# Substitutions in a nanobody against an Oceanicaulis pyrophosphatase

A histidine sits midway along a helical stretch of the target, its ring able both to form hydrogen bonds and to pack against nonpolar side chains. The target is the membrane-bound proton-translocating pyrophosphatase from Oceanicaulis, possibly a single domain of it, and the binder is a nanobody. All structures and binding outcomes here are computed, and none comes from an assay.

Target sequence: MREFGEDETCPRNVDVPSIVVPVESHHYLYGYAFVTPRICLARGVSETRFIERLHFMVDVMVRSAHRHPFHMDDQGVIDREATREVLLSALGEVVDPAQIERLDLLGSDIRPMN

Starting nanobody sequence: QVQLQESGGGLVQAGGSLRLSCAAAGRTSSIQIMGWFRQAPGKEREFVGTMVWSSGKTYYADSVKGRFIISRDNAKNTVYLQMNSLKPEDTAVYYCAATAVDLRSGSSYLYWGQGTQVTVSS

Here is the predicted structure of the unmutated complex.
């Protein structure tokens, strides 16, 4: 569900593998979200130099998501802004946050525990 | 849980070619990214290139772009580094690296091979 308009607004992006993050609802584990992060690079940032850190970026995002599970709202929808903020904060541990123009979250499928 | 073994290093004359292999064993289905780093004596380890496993997309350091090619054999869980037009400054120990994510637990690990020496004589 990520095709419409996204490449046009993010011409310089980094292909990040999908990650699985826990989702909480009403103080208990509801299930897992399959999230495909797309990192849009700020002007002047070298894609090659940025991608040198990809191994560490995936590691830190996964670890952070498991310490700070995502929250599902009353409508059964993941709070995308809170999720984006958790992942951006994690990325800041391994890259300069100024190098990231935007983080988009694509194809967020939720799989219940059962 | 993932073991990486490099091979294919050796001595080669400037302008020559060499192909490195990195075979992965263990819980290889968890691998998300595989790639190559290198370290010359007295220098810090530097990025050479990597492949995102799901898409096959590759990225290279500027110093090797156009000369080095990363490819894979999914059936053997093996990544290759084809090094062409080799220069003396390419002399280094080349390390394979893999980022693996256990999707059930969400744990993530960075694994390194033991390295293989590449020496380019002038």
């Amino acid at each position: 569900m990520r095709e419409f308009g996204e490449d046009e607004t993010c011409p310089r992006n980094v292909d990040v593998p999908s990650i699985v993050v826990p989702v909480e609802s009403h103080h208990y584990l509801y299930g897992y979200a399959f999230v495909t992060p797309r990192i849009c690079l700020a002007r002047g940032v070298s894609e090659t130099r940025f991608i040198e850190r990809l191994h560490f970026m995936v590691d830190v995002m996964v670890r952070s998501a498991h310490r700070h599970p995502f929250h599902m709202d009353d409508q059964g929808v993941i709070d995308r802004e809170a999720t984006r903020e958790v992942l951006l904060s994690a990325l800041g541990e391994v890259v300069d946050p100024a190098q990231i123009e935007r983080l988009d979250l694509l194809g967020s499928d939720i799989r219940p525990m059962n | 849980q993932v073991q990486l073994q490099e091979s294919g290093g050796g001595l080669v004359q400037a302008g020559g070619s060499l192909r490195l292999s990195c075979a992965a064993a263990g819980r290889t289905s968890s691998i998300q990214i595989m790639g190559w780093f290198r370290q010359a004596p007295g220098k810090e380890r530097e990025f050479v290139g990597t492949m995102v496993w799901s898409s096959g997309k590759t990225y290279y350091a500027d110093s090797v772009k156009g000369r080095f090619i990363i490819s894979r054999d999914n059936a053997k869980n093996t990544v290759y580094l084809q090094m062409n037009s080799l220069k003396p400054e390419d002399t280094a120990v080349y390390y394979c690296a893999a980022t693996a994510v256990d999707l059930r637990s969400g744990s993530s690990y960075l694994y390194w091979g033991q390295g293989t020496q590449v020496t380019v004589s002038s």

Numbering is sequential along each chain and follows no antibody scheme. The histidine is the target's His55, with nonpolar Ile51, Leu54, Val58 and Val62 and acidic Glu47, Glu52 and Asp59 nearby. In each round, a script makes substitutions in the reference, the best nanobody so far, which is initially the starting design.

## Round 1: position 59

The variant has methionine in place of Tyr59, a CDR2 residue that packs against the target's Glu47 and Ile51 and hydrogen-bonds to its Asp15 backbone. Taken alone, it is predicted to bind about as tightly as the reference, which stays.

Methionine loses the hydrogen bond and the Glu47 contact but keeps target Ile51 and reaches Leu54. The new nonpolar packing may offset the losses.

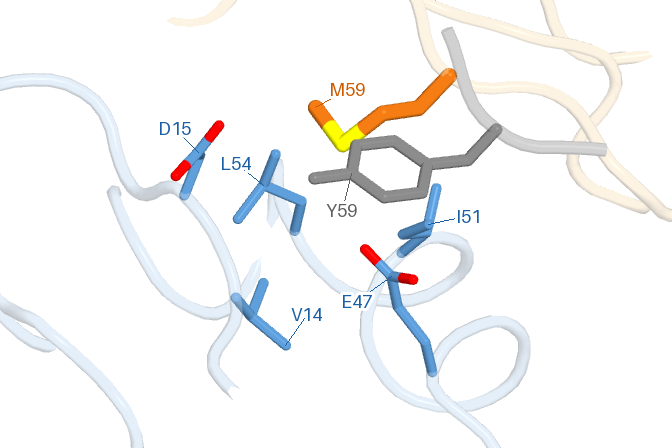
Methionine in place of Tyr59 near target Asp15, Glu47, Ile51 and Leu54, with the old side chain gray, the new one orange and target residues blue. In every panel, a dashed line is a polar contact in that particular model; the text goes by what most predictions agree on, which may be fewer bonds.

## Round 2: position 35

CDR1 receives lysine in place of Gly35, which only grazes the target's His55. The prediction is a large regression, and the reference stands.

No reliable binding pose emerges. A plausible cause is the cost of burying a charged amine near the target's Ile51 and Leu54.

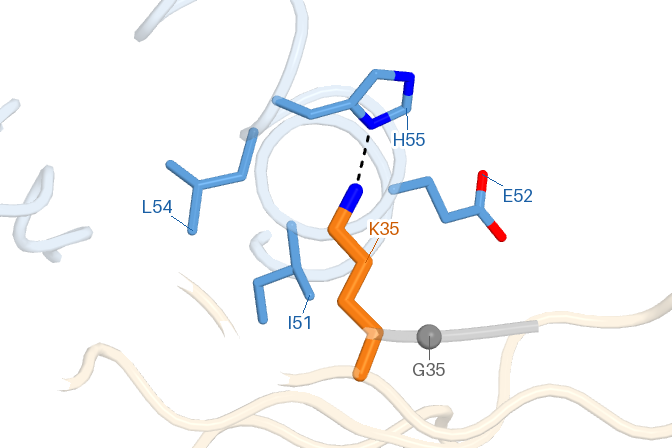
Lysine in place of Gly35, with target Ile51, Glu52, Leu54 and His55.

## Round 3: positions 52, 55 and 108

This round combines proline in place of Val52, isoleucine in place of Ser55 and threonine in place of Ser108. In CDR2, Val52 rests on the target's Pro17, while Ser55 has no consistent partner. Ser108, in CDR3, hydrogen-bonds to target Asp59 and packs against it and Val62. In silico, predicted affinity declines, so the reference is kept.

The complex cannot be modelled with confidence. Proline might distort CDR2, but the three effects cannot be separated.

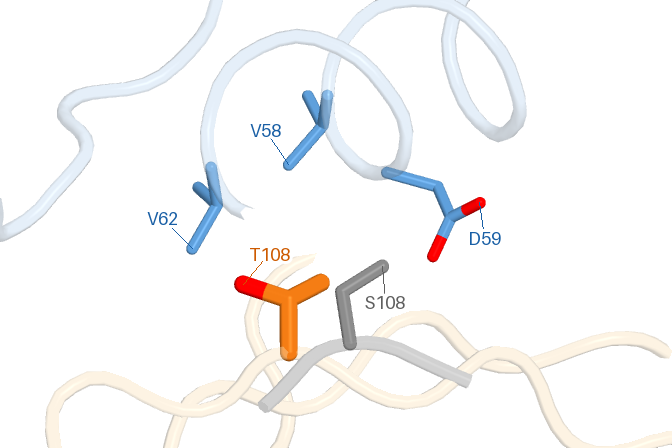
Threonine in place of Ser108, with target Val58, Asp59 and Val62.

## Round 4: positions 33, 59 and 108

The variant carries phenylalanine in place of Ile33, arginine in place of Tyr59 and threonine in place of Ser108. Ile33, in CDR1, lies against the target's Pro17, Leu54, His55 and Val58. Tyr59 meets target Asp15, Glu47 and Ile51, and Ser108 meets Asp59 and Val62. This combination is expected to bind far less tightly than the reference and is dropped.

Its pose is uncertain. Phenylalanine could crowd a well-packed position and arginine could sit poorly on target Ile51, but neither is tested alone.

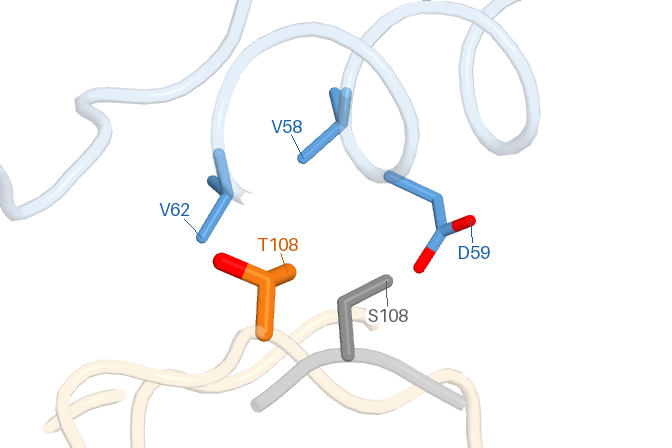
Threonine in place of Ser108, shown beside target Val58, Asp59 and Val62.

## Round 5: positions 52, 105 and 106

The substitutions are isoleucine in place of Val52, leucine in place of Ser105 and serine in place of Gly106. Val52 packs on the target's Pro17. In CDR3, Ser105 and Gly106 brush target His66, and Gly106 also brushes Val62. The computed result is an improvement, and all three enter the reference.

Ser106 hydrogen-bonds to and packs against the target's Tyr32, and its backbone bonds to His66. Ile52 and Leu105 make only light contact. Elsewhere, binder Gln32 and Tyr59 gain hydrogen bonds to the target's Ser18 backbone and Glu47, respectively, while Ser108 loses its bond to target Asp59. Polar anchoring of CDR3 may help, but credit belongs to the set.

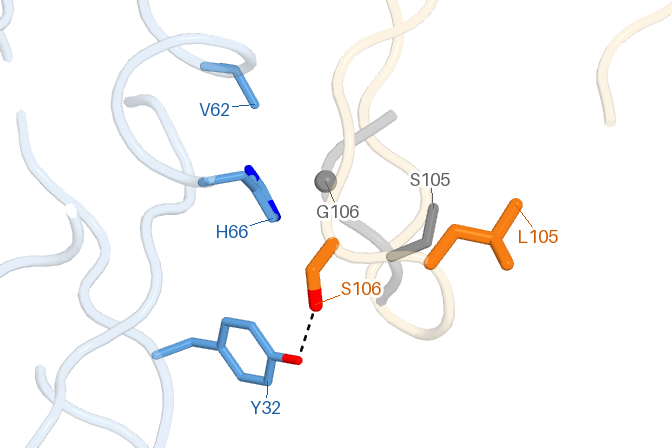
Serine in place of Gly106 and leucine in place of Ser105, with target Tyr32, Val62 and His66.

## Round 6: position 35

The variant has tryptophan in place of Gly35, which scarcely reaches the target's His55. Modelled affinity improves, and this design becomes the reference.

The indole packs against target Leu54 and His55, and the pose shifts. Binder Tyr60 gains a backbone hydrogen bond to target Thr48, Val101 packs on target Val62, and Ser106 adds a bond to target His66. Losses include binder Ile33's contact with His55 and a salt bridge from binder Lys57 to target Glu47. Glycine probably leaves a hollow that an uncharged ring fills more comfortably than lysine can.

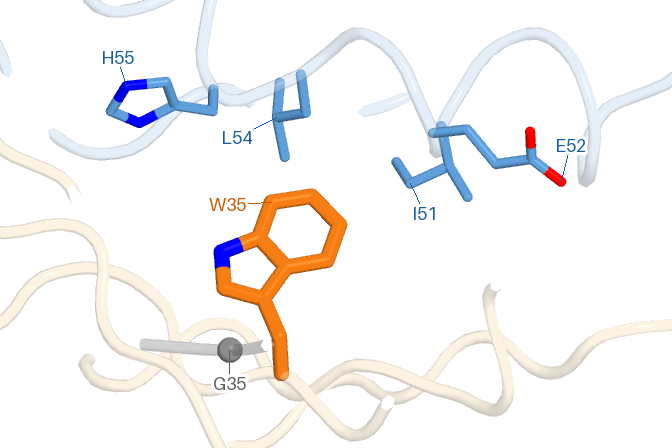
Tryptophan in place of Gly35, with target Ile51, Glu52, Leu54 and His55.

## Round 7: position 50

CDR2 receives serine in place of Thr50, which bonds to the target's His55 in the starting design but now only skims Ile51. On its own, this substitution is predicted to weaken binding greatly, and it is not kept.

Serine skims target Ile51 too, so the contacts do not explain the drop. Threonine's methyl group and β-branching may support the binder's own structure.

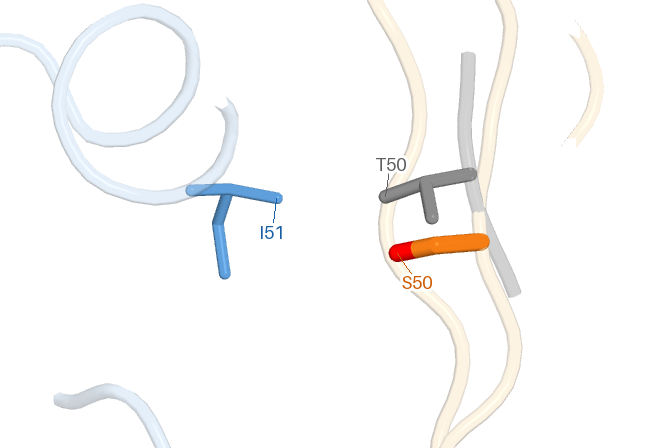
Serine in place of Thr50, with target Ile51.

## Round 8: position 57

This round tests arginine in place of Lys57, a CDR2 residue in faint contact with the target's Asn13. The prediction is essentially no change, and lysine stays.

Arginine hydrogen-bonds to the side chain and backbone of target Asn13 and forms a salt bridge with Asp15. At the rim of the interface, such bonds may do little more than replace bonds to water.

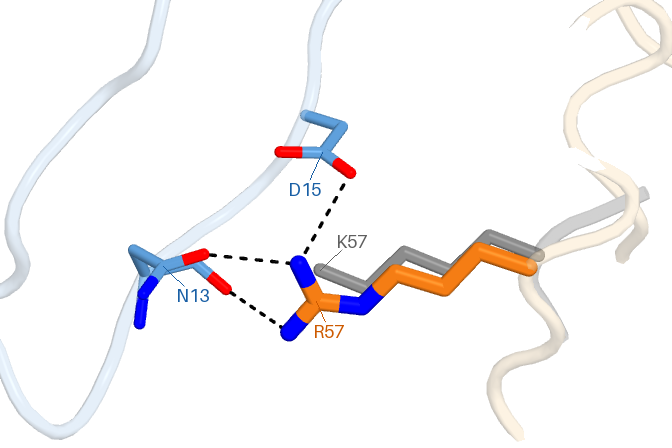
Arginine in place of Lys57, with target Asn13 and Asp15.

## Round 9: position 59

The variant has valine in place of Tyr59, whose ring lies against the target's Glu47 and Ile51. Its computed affinity falls below that of the reference, which is retained.

Valine touches target Thr48 and Ile51 but loses Glu47, which instead pairs with binder Lys57. The short side chain probably covers this surface less well than the ring.

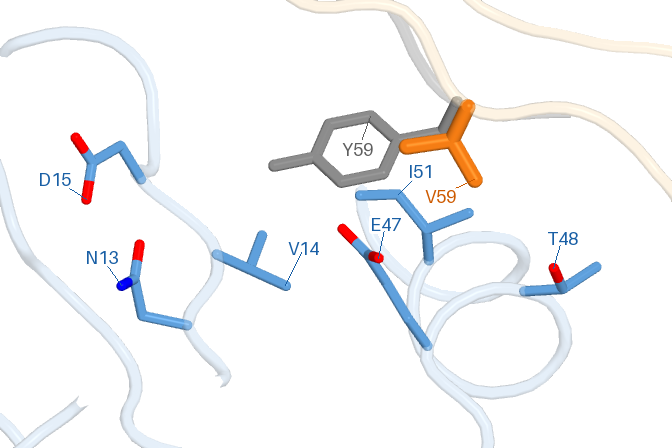
Valine in place of Tyr59, with target Glu47, Thr48 and Ile51 among the residues drawn.

## Round 10: positions 59, 108 and 109

This round combines methionine in place of Tyr59, threonine in place of Ser108 and leucine in place of Tyr109. Tyr59 packs on the target's Glu47 and Ile51. Ser108 now bonds to target Asp59 through both backbone and side chain, and its CDR3 neighbor Tyr109 grazes target His55. The variant is predicted to bind less tightly than the reference and is set aside.

Thr108 and Leu109 reproduce the old contacts, whereas Met59 keeps only target Ile51. That reduced packing could contribute, although this round cannot apportion the loss.

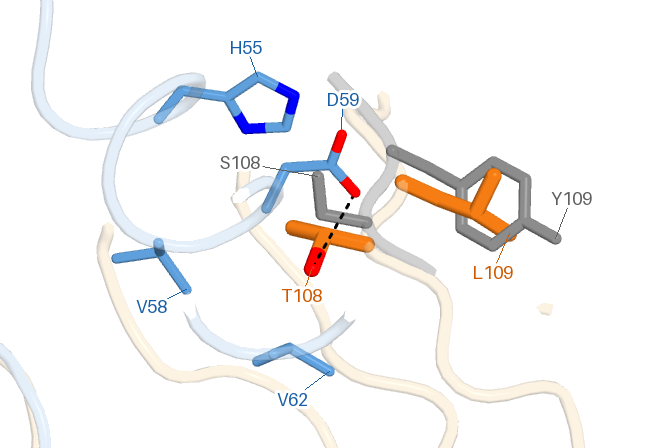
Threonine in place of Ser108 and leucine in place of Tyr109, with target His55, Val58, Asp59 and Val62.

## Round 11: position 99

CDR3 receives arginine in place of Thr99, which hydrogen-bonds to and packs against the target's His55. The computed outcome is a steep regression, and threonine stays.

No dependable pose is found. Arginine is probably too long for this central position, even with the target's acidic Asp59 nearby.

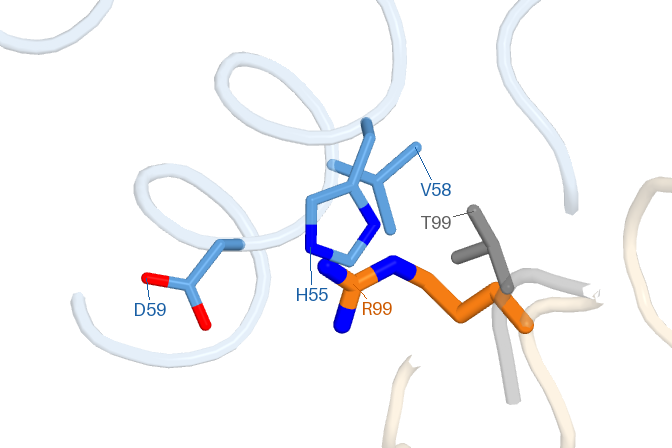
Arginine in place of Thr99, laid onto the reference pose, with target His55, Val58 and Asp59.

## Round 12: position 59

The variant has glutamate in place of Tyr59, the residue covering the target's Glu47 and Ile51. Modelled affinity declines sharply, leaving the reference unchanged.

The variant settles into no convincing pose. Its carboxylate would likely be repelled by target Glu47 and Asp15, and would be a poor partner for Ile51.

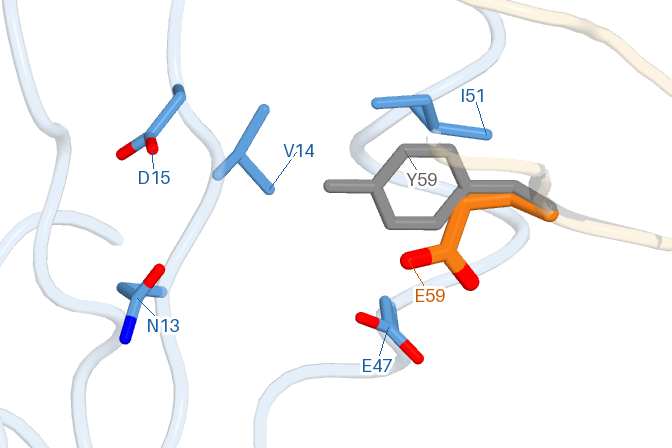
Glutamate in place of Tyr59, laid onto the reference pose, with target Asp15, Glu47 and Ile51 among the residues drawn.

## Round 13: position 108

This round tests tyrosine in place of Ser108, which packs against and hydrogen-bonds to the target's Asp59. Taken alone, it is expected to weaken binding, and it is not adopted.

The ring leaves target Asp59 for Val58 and Val62, while binder Val101 loses its own contact with Val62. A bulky residue here seems to compete with the rest of CDR3 for space.

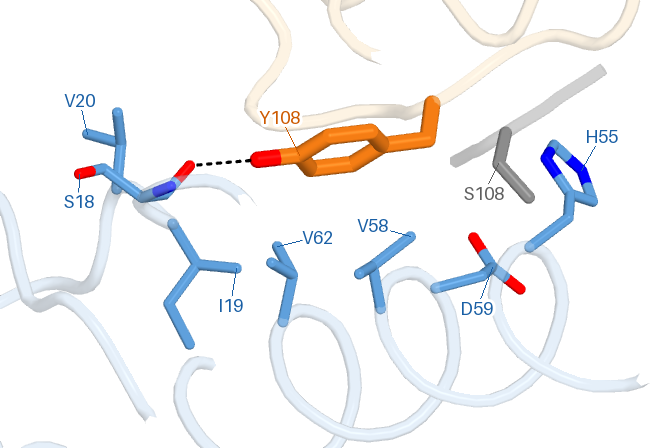
Tyrosine in place of Ser108, with target Val58, Asp59 and Val62 among the residues drawn.

## Round 14: position 108

The variant has threonine in place of Ser108, the hydrogen-bonding partner of the target's Asp59, with no accompanying substitution. The prediction is an improvement, and Thr108 joins the reference.

Threonine still packs on target Asp59 but shows none of serine's hydrogen bonds, so the contacts do not account for the gain. Its β-branch may steady the loop without tyrosine's bulk. The predicted losses in rounds 3, 4 and 10 therefore probably arise from the other substitutions made there.

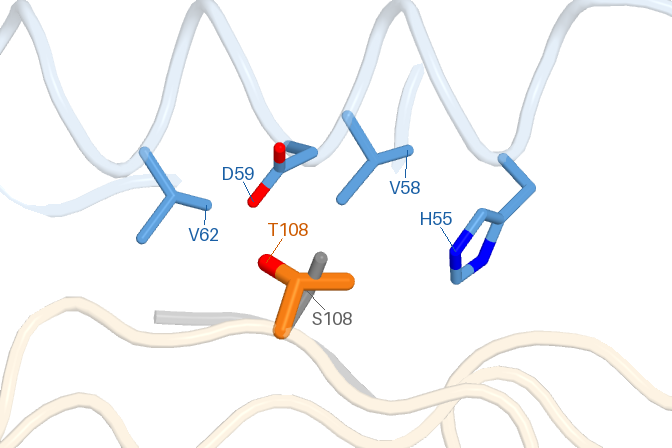
Threonine in place of Ser108, with target His55, Val58, Asp59 and Val62.

## Round 15: position 107

CDR3 receives glycine in place of Ser107, which lightly touches the target's Val62. In silico, predicted affinity declines, and serine is kept.

Glycine makes no persistent contact with the target. So small a loss of contact explains little, and added loop flexibility may be the real cost.

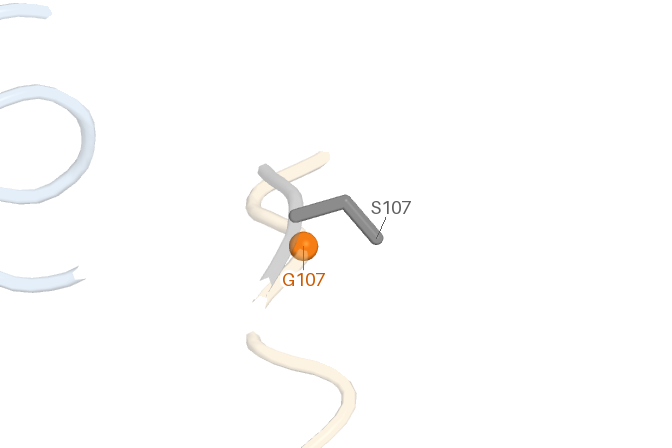
Glycine in place of Ser107, with no target residue close enough to be drawn.

## Round 16: position 59

The current reference receives methionine in place of Tyr59, which still packs on the target's Glu47 and Ile51. This variant is predicted to bind far less tightly, and tyrosine stays.

Methionine touches only target Ile51, without the Leu54 contact seen in round 1. Binder Trp35 now packs on Leu54 and the pose has shifted, which may deny methionine its earlier compensation. A substitution that is neutral in one background need not be neutral in another.

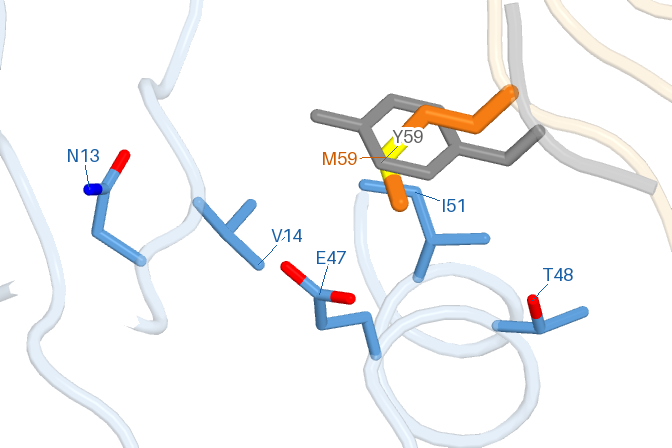
Methionine in place of Tyr59, with target Glu47, Thr48 and Ile51 among the residues drawn.

## Round 17: position 109

The variant has leucine in place of Tyr109, which makes marginal contact with the target's His55. The computed result is a regression, and the reference holds.

Leucine's contact is equally marginal, so the interface offers no explanation. The aromatic ring may help hold CDR3 in shape.

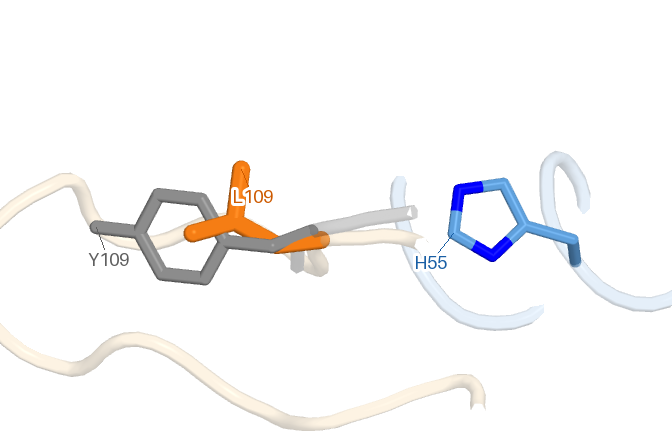
Leucine in place of Tyr109, with target His55.

## Round 18: position 99

This round tests glutamine in place of Thr99, which packs on and hydrogen-bonds to the target's His55. Modelled affinity falls far below that of the reference, and the variant is discarded.

Glutamine bonds to both the side chain and backbone of target His55 and also packs on Val58, while binder Asp62 and Thr108 gain bonds to target Thr48 and Asp59, respectively. These richer contacts do not explain the result. As with arginine, a long, flexible side chain may fit only with strain.

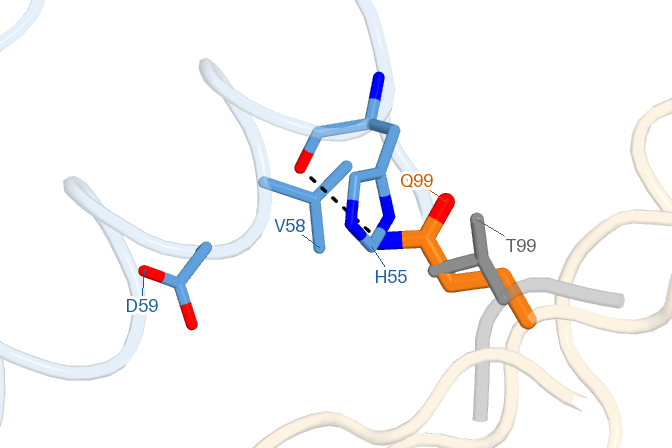
Glutamine in place of Thr99, with target His55, Val58 and Asp59.

## The final design

The best design overall is the reference from round 14, carrying Trp35, Ile52, Leu105, Ser106 and Thr108. It is predicted to bind far better than the starting nanobody, and its interface is modelled with confidence.

Final nanobody sequence: QVQLQESGGGLVQAGGSLRLSCAAAGRTSSIQIMWWFRQAPGKEREFVGTMIWSSGKTYYADSVKGRFIISRDNAKNTVYLQMNSLKPEDTAVYYCAATAVDLRLSSTYLYWGQGTQVTVSS

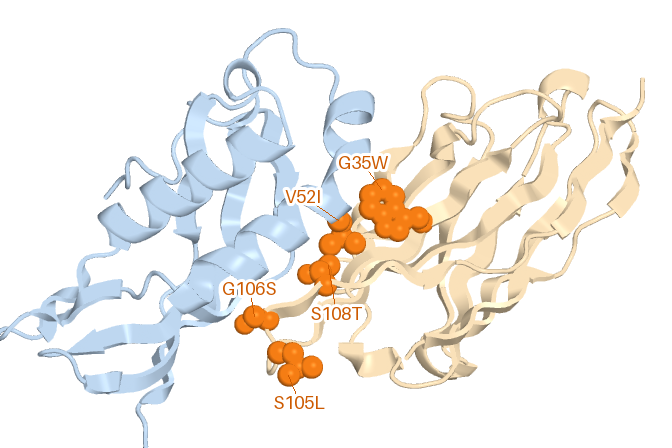
The final complex, with the target pale blue, the binder pale orange and side chains that differ from the start as orange spheres.

## What the predictions favor

At the center, the predictions favor enclosing the target's His55 with a large aromatic ring at binder position 35, a compact hydrogen-bonding threonine at 99 and nonpolar Leu110. At one end of the helical stretch, binder Tyr59 and framework Phe47 cover target Ile51 and its acidic neighbors, and the Tyr60 backbone bonds to target Thr48. At the other, small polar binder residues face the target: Thr108 on Asp59 and Ser106 on His66, though the serine is never tested alone. Binder Gln32, Ile33 and Ile52 surround target Pro17, while binder Val101 and Leu103 cover target Val62 and Val20.

The predictions disfavor lysine at binder position 35, long side chains at 99, a bulky ring at 108 and, in the shifted pose, valine, methionine or glutamate at 59. They also favor keeping binder Thr50, Ser107 and Tyr109, despite their slight contact with the target. Extra hydrogen bonds, as at positions 57 and 99, do not by themselves improve predicted binding.